# Mutations in an antibody Fv directed at obscurin-like protein 1

The target is obscurin-like protein 1 from Percomorphaceae: MGDNKPGGIIAAAKNRLQVVRGLEDVEVPECESCTFEVTLNLAYIEGVWTRDGMQLKSKPNCRISMHGKKHSLILNRVALGDAGQFSFQANGIQTAGRLSVRGKVTQ

The starting Fv, numbered sequentially along each chain, is: VH: DVQLQESGPSLVKPSQTLSLTCSVTGDSFSRNDWSWIRKFPGNRLEYMGYVYSSGDTDYNPSLKSRISITRDTSKNQYYLDLNSVTTEDTATYYCANMAKYYWGQGTLVTVSA VL: DIVLTQSPATLSVTPGNSVSLSCRASQSVSNFLHWYQQKSHESPRLLIKYASTLLSGIPSRFSGSGSGTDFTLSINSVETEDFGMYFCQQLSTEVLTFGGGTKLEIK

Predicted starting complex, target first:
Amino acid sequence: MGDNKPGGIIAAAKNRLQVVRGLEDVEVPECESCTFEVTLNLAYIEGVWTRDGMQLKSKPNCRISMHGKKHSLILNRVALGDAGQFSFQANGIQTAGRLSVRGKVTQ
Amino acid sequence: DVQLQESGPSLVKPSQTLSLTCSVTGDSFSRNDWSWIRKFPGNRLEYMGYVYSSGDTDYNPSLKSRISITRDTSKNQYYLDLNSVTTEDTATYYCANMAKYYWGQGTLVTVSA
Amino acid sequence: DIVLTQSPATLSVTPGNSVSLSCRASQSVSNFLHWYQQKSHESPRLLIKYASTLLSGIPSRFSGSGSGTDFTLSINSVETEDFGMYFCQQLSTEVLTFGGGTKLEIK
């Protein structure tokens, strides 16, 4: 039958915040939208988004939201200057992904 | 201003389905999750679950066999269906957004023969 | 599920005096604990998030402390508008749970 593990270890793992689906590297054409999404194992745990180490705040062209276990960052009209390493951090966990922006229209 | 308003019957018979509607105004329905929470007599609160704007759900395991939470994005509404109710389901039912801390005013539903 | 035990069940206080409300968790919830107020015929209102962070618009006489399993909501110089129910809520597990509440009433 199923094996019993020490309850303390199982309880600690159950309460531990973990990244279920993290950020990945993406390339997006200039002027198009980009979505970063993180899924955690616990709901409604606030975190901090950064680009190249600088904290991001929600604004019309950079919308940050939290829905249950999911955290999203949406860039509506990506500019070349938006490129960089994006990260999400919360209570001892971190995930990161690089945004590369492709200039297409003016080439 | 965000407002959440519960509506539905105040009396339901045992073994029937309890069905409630939450109407949302003042915020975008998309990219939000919408929850149901109930308060029993004696002030015990229970988180029931949510529906995300995509239609995905997450339910309290204690209710998973009986609960359905759905939404209609064109009406800015989401719904609770709780099957096979008993008198122990008598409670004040709240719609809520647990990420933004919005709560409705609550609606008392009594389950009685 | 994590059980939150609030004490006392009822607390009688004369306006102007200070009080402390206790919330004790059956296992560690780190700082993943919120405090709500619910007055008669009103919806719950969030006062404190993550054990100690006061929400904007909440009077500074409210404060929260604790981590792990023992948490306290303090009200310095209780005002008549403060009477009502107080609930703690944890978000350290997949199922959000609430305490049984403390009724704050006039002495």

All structures are computed, and every verdict on binding derives from these models rather than from measurement.

## Heavy Y101L + light S28A

Heavy Y101, in CDR-H3, hydrogen-bonds to target E46, while the backbone of light S28, in CDR-L1, bonds to target N15. The takeaway for this pair is that predicted binding holds steady. Neither new residue keeps a lasting contact, which suggests that both bonds are dispensable. The starting design remains the running best.

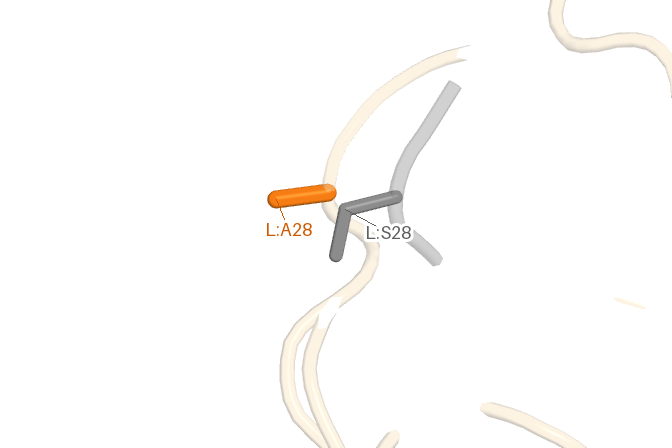
Light S28A, with no target residue near enough to draw; close-ups show the old side chain in gray, the new in orange and target residues in blue. Only one of the repeated predictions is pictured each time, with dashes for its possible hydrogen bonds; the discussion ignores those that don't recur across predictions.

## Heavy S35G

Heavy S35, in CDR-H1, only grazes target Y44. With S35G, predicted binding comes out far weaker than for the running best. The complex cannot be modelled reliably, and so faint a contact does not explain the loss. Serine may support the surface around target Y44 in a way that glycine cannot.

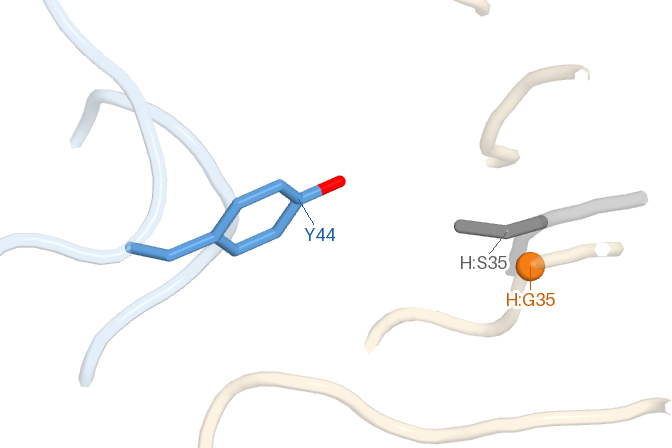
Heavy S35G beside target Y44.

## Light S30Y + light L91M

Light S30, in CDR-L1, brushes target N91, and light L91, in CDR-L3, rests against target Y44 and I45. The S30Y + L91M form is predicted to grip the target far less tightly, and no dependable arrangement emerges. A bulky tyrosine or a longer, unbranched methionine could each disturb the fit, but their effects cannot be separated.

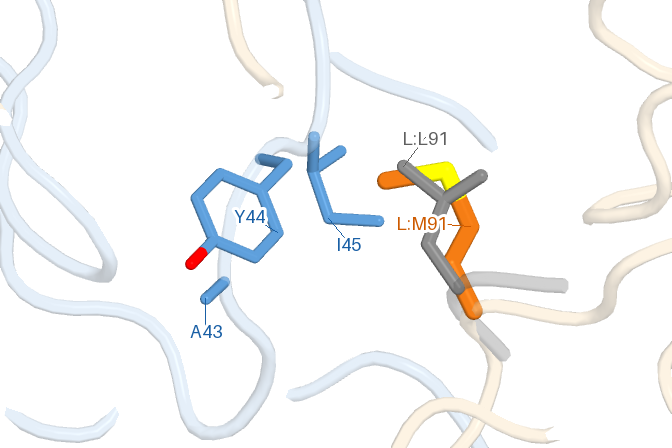
Light L91M with target A43, Y44 and I45.

## Light Y50P + light S92N

Light Y50, in CDR-L2, lies against target E46 and hydrogen-bonds to the backbone of Y44 and E46. Light S92, in CDR-L3, skims target N15 and L42. In this binder, Y50P + S92N does not appreciably alter predicted binding, and it is not kept. Asparagine retains the marginal contacts, while proline makes no steady ones. The contacts do not explain why losing the tyrosine is tolerated.

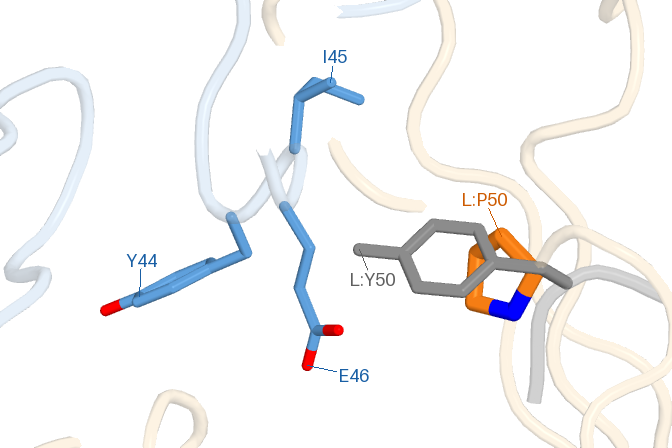
Light Y50P with target Y44, I45 and E46.

## Heavy Y52G + light S28T

Heavy Y52, in CDR-H2, leans on target H67, and light S28 bonds through its backbone to target N15. Introduced into this binder, Y52G + S28T is a large setback for predicted binding, leaving the binder's placement uncertain. Since alanine is tolerated at light 28 in an earlier pair, losing the side chain at heavy 52 is the likelier cause, although threonine cannot be excluded.

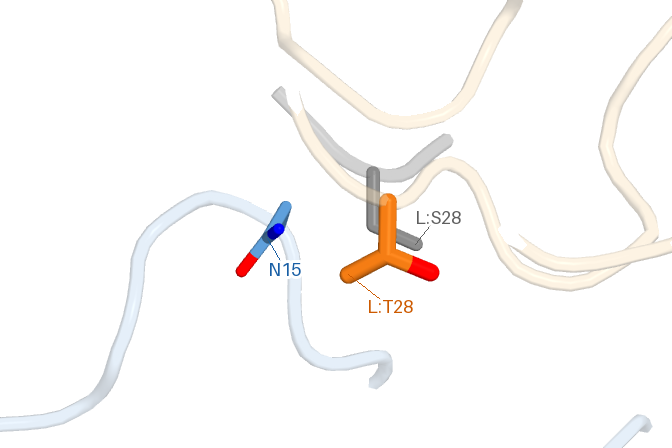
Light S28T beside target N15.

## Heavy Y52I

The same heavy tyrosine, lying against target H67, now becomes isoleucine. If Y52I is introduced, binding is expected to improve. Isoleucine preserves that contact, heavy D33 gains a hydrogen bond to target H67, and heavy Y50 reaches target A43, although light L91 loses its packing against target Y44. A smaller hydrophobic side chain may let the histidine settle closer to the aspartate. This design becomes the running best.

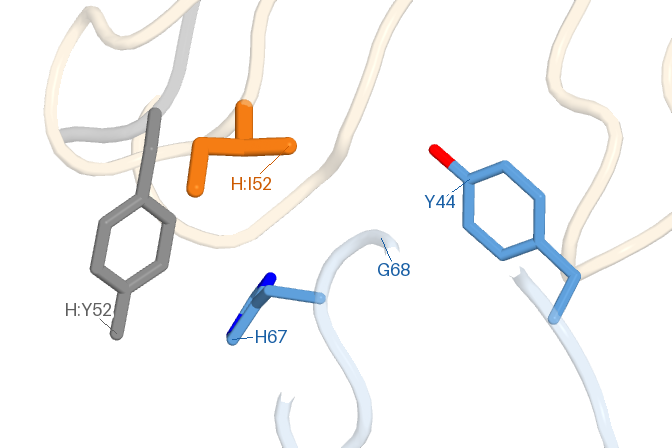
Heavy Y52I with target Y44, H67 and G68.

## Heavy D33T + heavy I52Y

Heavy D33, in CDR-H1, nestles against target Y44 and H67, hydrogen-bonding to both and to the backbone of G68. Heavy I52 also contacts target H67. The verdict on D33T + I52Y is that predicted binding deteriorates sharply.

Threonine keeps the target H67 contact and the backbone bond but loses the bonds to both rings. Target Y44 now engages heavy Y47 in place of heavy 33 and Y50, and heavy D58 gains a salt bridge to target K69. Undoing Y52I presumably contributes, but the size of the loss suggests that the carboxylate at heavy 33 matters too.

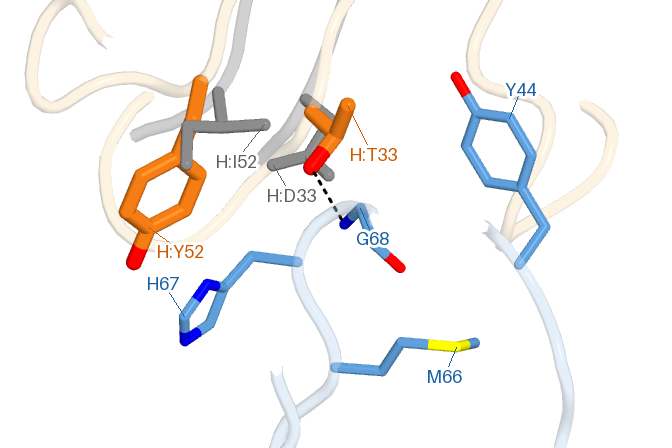
Heavy D33T + heavy I52Y with target Y44, M66, H67 and G68.

## Heavy Y50V + light S30A

In the running best, heavy Y50 of CDR-H2 covers target A43, Y44 and G68, and light S30 hydrogen-bonds to target N91. With Y50V + S30A, computed binding comes out weaker. Valine scarcely reaches target Y44, and alanine has no stable partner. Heavy S53 replaces heavy I52 against target H67, and heavy M98 loses target Y44. Valine is plausibly too short to replace the broad aromatic ring, though either mutation may contribute.

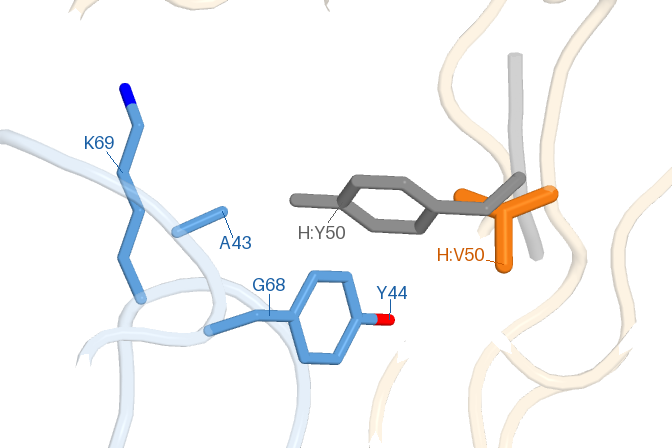
Heavy Y50V with target A43, Y44, G68 and K69.

## Light T93S

Light T93, in CDR-L3, sits against target N15. The T93S form is modelled to grip the target about as tightly as the running best, which stays unchanged. Serine only skims target N15 and L42, so the packing offered by threonine's methyl group appears to count for little.

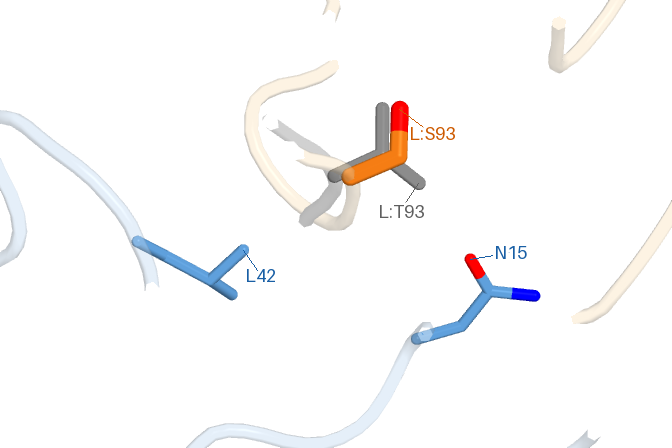
Light T93S with target N15 and L42.

## Light S92G

Light S92 makes only glancing contact with target N15 and L42. In this binder, S92G boosts predicted binding. Glycine is just as peripheral, but light F32 now meets target L42 and light L91 regains target Y44, while light S30 loses its bond to target N91. Glycine's small size or backbone freedom may help the hydrophobic neighbours settle. The mutation joins heavy Y52I in the running best.

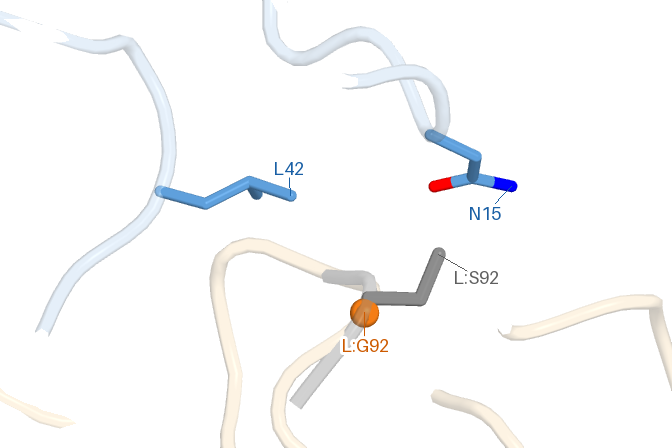
Light S92G with target N15 and L42.

## Heavy D33S + light E94S

Heavy D33 hydrogen-bonds to target Y44, H67 and the G68 backbone, whereas light E94, in CDR-L3, merely brushes target N41, L42 and K69. Introduced together, D33S + E94S is a setback for computed binding. Heavy S33 loses the bonds to both rings, target Y44 again engages heavy Y47, and light S94 grazes only target L42. The resemblance to heavy D33T suggests that a hydroxyl substitutes poorly for the carboxylate, although neither mutation is tested alone.

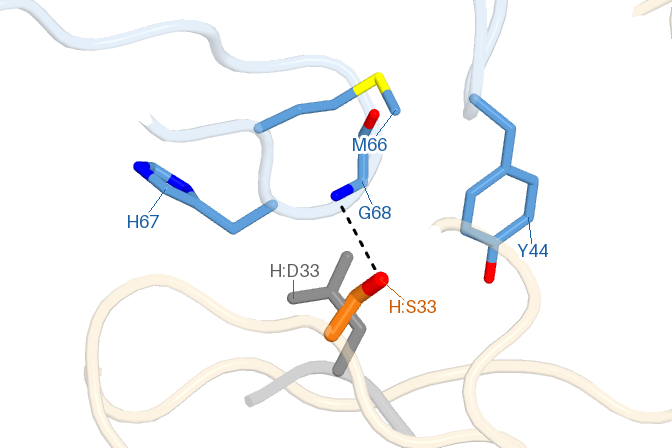
Heavy D33S with target Y44, M66, H67 and G68.

## Light L91V

Light L91 presses against target Y44 and I45. If L91V is introduced, binding is predicted to weaken. Valine only just reaches target L42 and I45, and light F32 loses its packing against target L42. This hydrophobic patch seems to need the reach of leucine, which is one carbon longer.

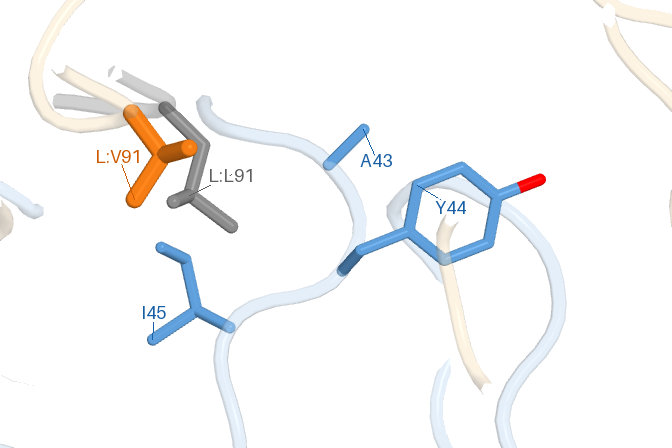
Light L91V with target A43, Y44 and I45.

## Heavy A99V + light T93S

Heavy A99, in CDR-H3, contacts target Y44, and light T93 contacts target N15. The takeaway for A99V + T93S is that predicted binding improves. Valine keeps target Y44 and extends to M66, while light S93 only grazes target L42 and light L91 loses its packing against target I45. Because light T93S alone is neutral in an earlier background, the gain probably comes from valine's larger nonpolar surface meeting the methionine. Both mutations pass into the running best.

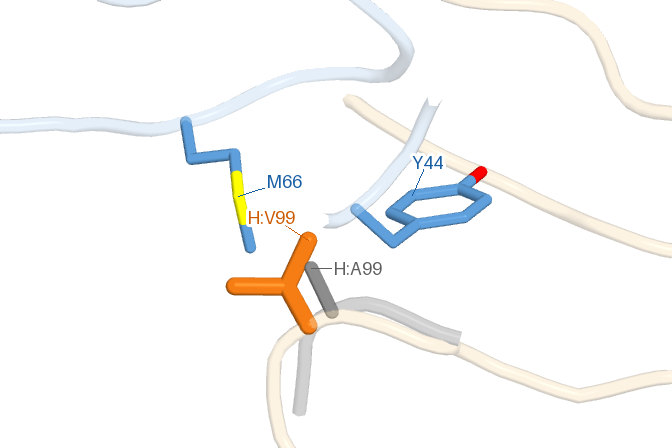
Heavy A99V with target Y44 and M66.

## Heavy N32Q

Heavy N32, in CDR-H1, rests against target H67. With N32Q, modelled binding comes out about equal to that of the running best, and asparagine stays. The longer amide makes only slight contact with the histidine, implying that close packing here is not essential.

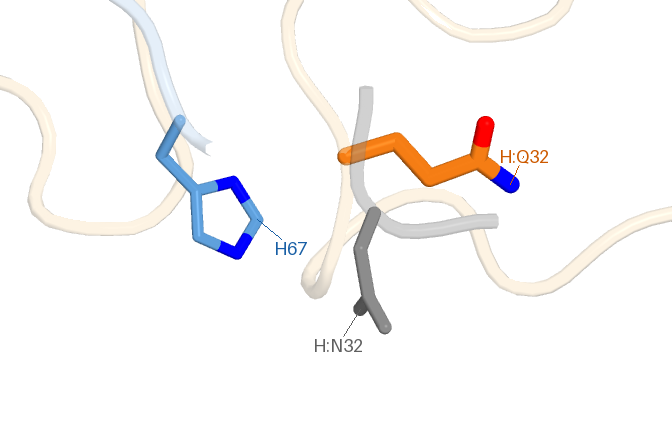
Heavy N32Q beside target H67.

## Heavy N32D + light G92S

Heavy N32 abuts target H67, and light G92 lies at the edge of target N15 and L42. The N32D + G92S form is predicted to grip the target less tightly. Both positions keep their contacts, which therefore offer no explanation. Reversing the favorable light S92G could be sufficient, so the effect of the added negative charge remains unresolved.

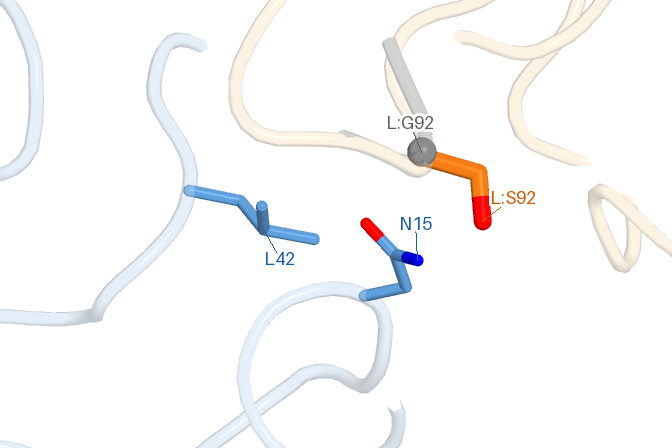
Light G92S with target N15 and L42.

## Heavy Y50R

Heavy Y50 lies across target Y44 and G68. In this binder, Y50R reduces predicted binding. Arginine only brushes target Y44 and H67, heavy Y47 picks up a hydrogen bond to target Y44, and heavy D58 loses its salt bridge to target K69. Like valine, arginine probably fails to reproduce the ring's packing, and its positive charge may be unwelcome near the lysine.

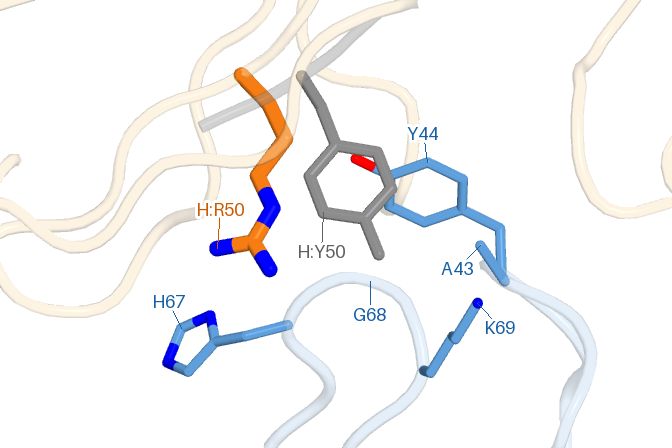
Heavy Y50R with target A43, Y44, H67, G68 and K69.

## Heavy Y52I + heavy A99V + light S92G + light T93S

The best design overall carries these four mutations and is predicted, with a confidently modelled interface, to bind far more strongly than the start: VH: DVQLQESGPSLVKPSQTLSLTCSVTGDSFSRNDWSWIRKFPGNRLEYMGYVISSGDTDYNPSLKSRISITRDTSKNQYYLDLNSVTTEDTATYYCANMVKYYWGQGTLVTVSA VL: DIVLTQSPATLSVTPGNSVSLSCRASQSVSNFLHWYQQKSHESPRLLIKYASTLLSGIPSRFSGSGSGTDFTLSINSVETEDFGMYFCQQLGSEVLTFGGGTKLEIK

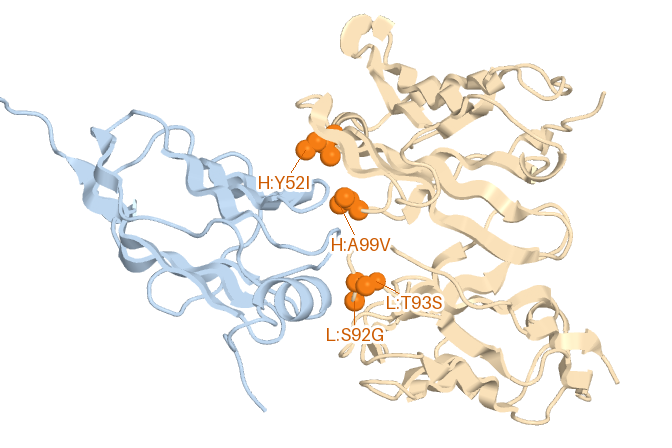
The whole final complex, with the target pale blue, the binder pale orange and side chains that differ from the start as orange spheres.

The predictions favor a binder that surrounds target Y44 and H67 with hydrophobic surface and well-placed polar groups. On the heavy chain, this means aspartate at 33 to accept hydrogen bonds, serine at 35, which bonds to target Y44 in the final model, and an aromatic ring at 50. Branched hydrophobic side chains suit heavy 52, where isoleucine meets target H67, and heavy 99, where valine spans target Y44 and M66. On the light chain, the models prefer leucine at 91 and glycine at 92, with F32 covering target L17, L42 and I45. Salt bridges join heavy D56 and D58 to target K70 and K69, respectively, and light K49 to target E46, although no mutation tests these positions.

The predictions argue against glycine at heavy 35, arginine at heavy 50 and shortening light L91. On the weaker evidence of paired mutations, they also disfavor small hydroxyl residues at heavy 33, valine at heavy 50 and glycine at heavy 52. Some contacts at heavy 32 and 101 and at light 28, 50 and 93 can be lost at little predicted cost, so a contact in a model does not by itself mark a residue as essential.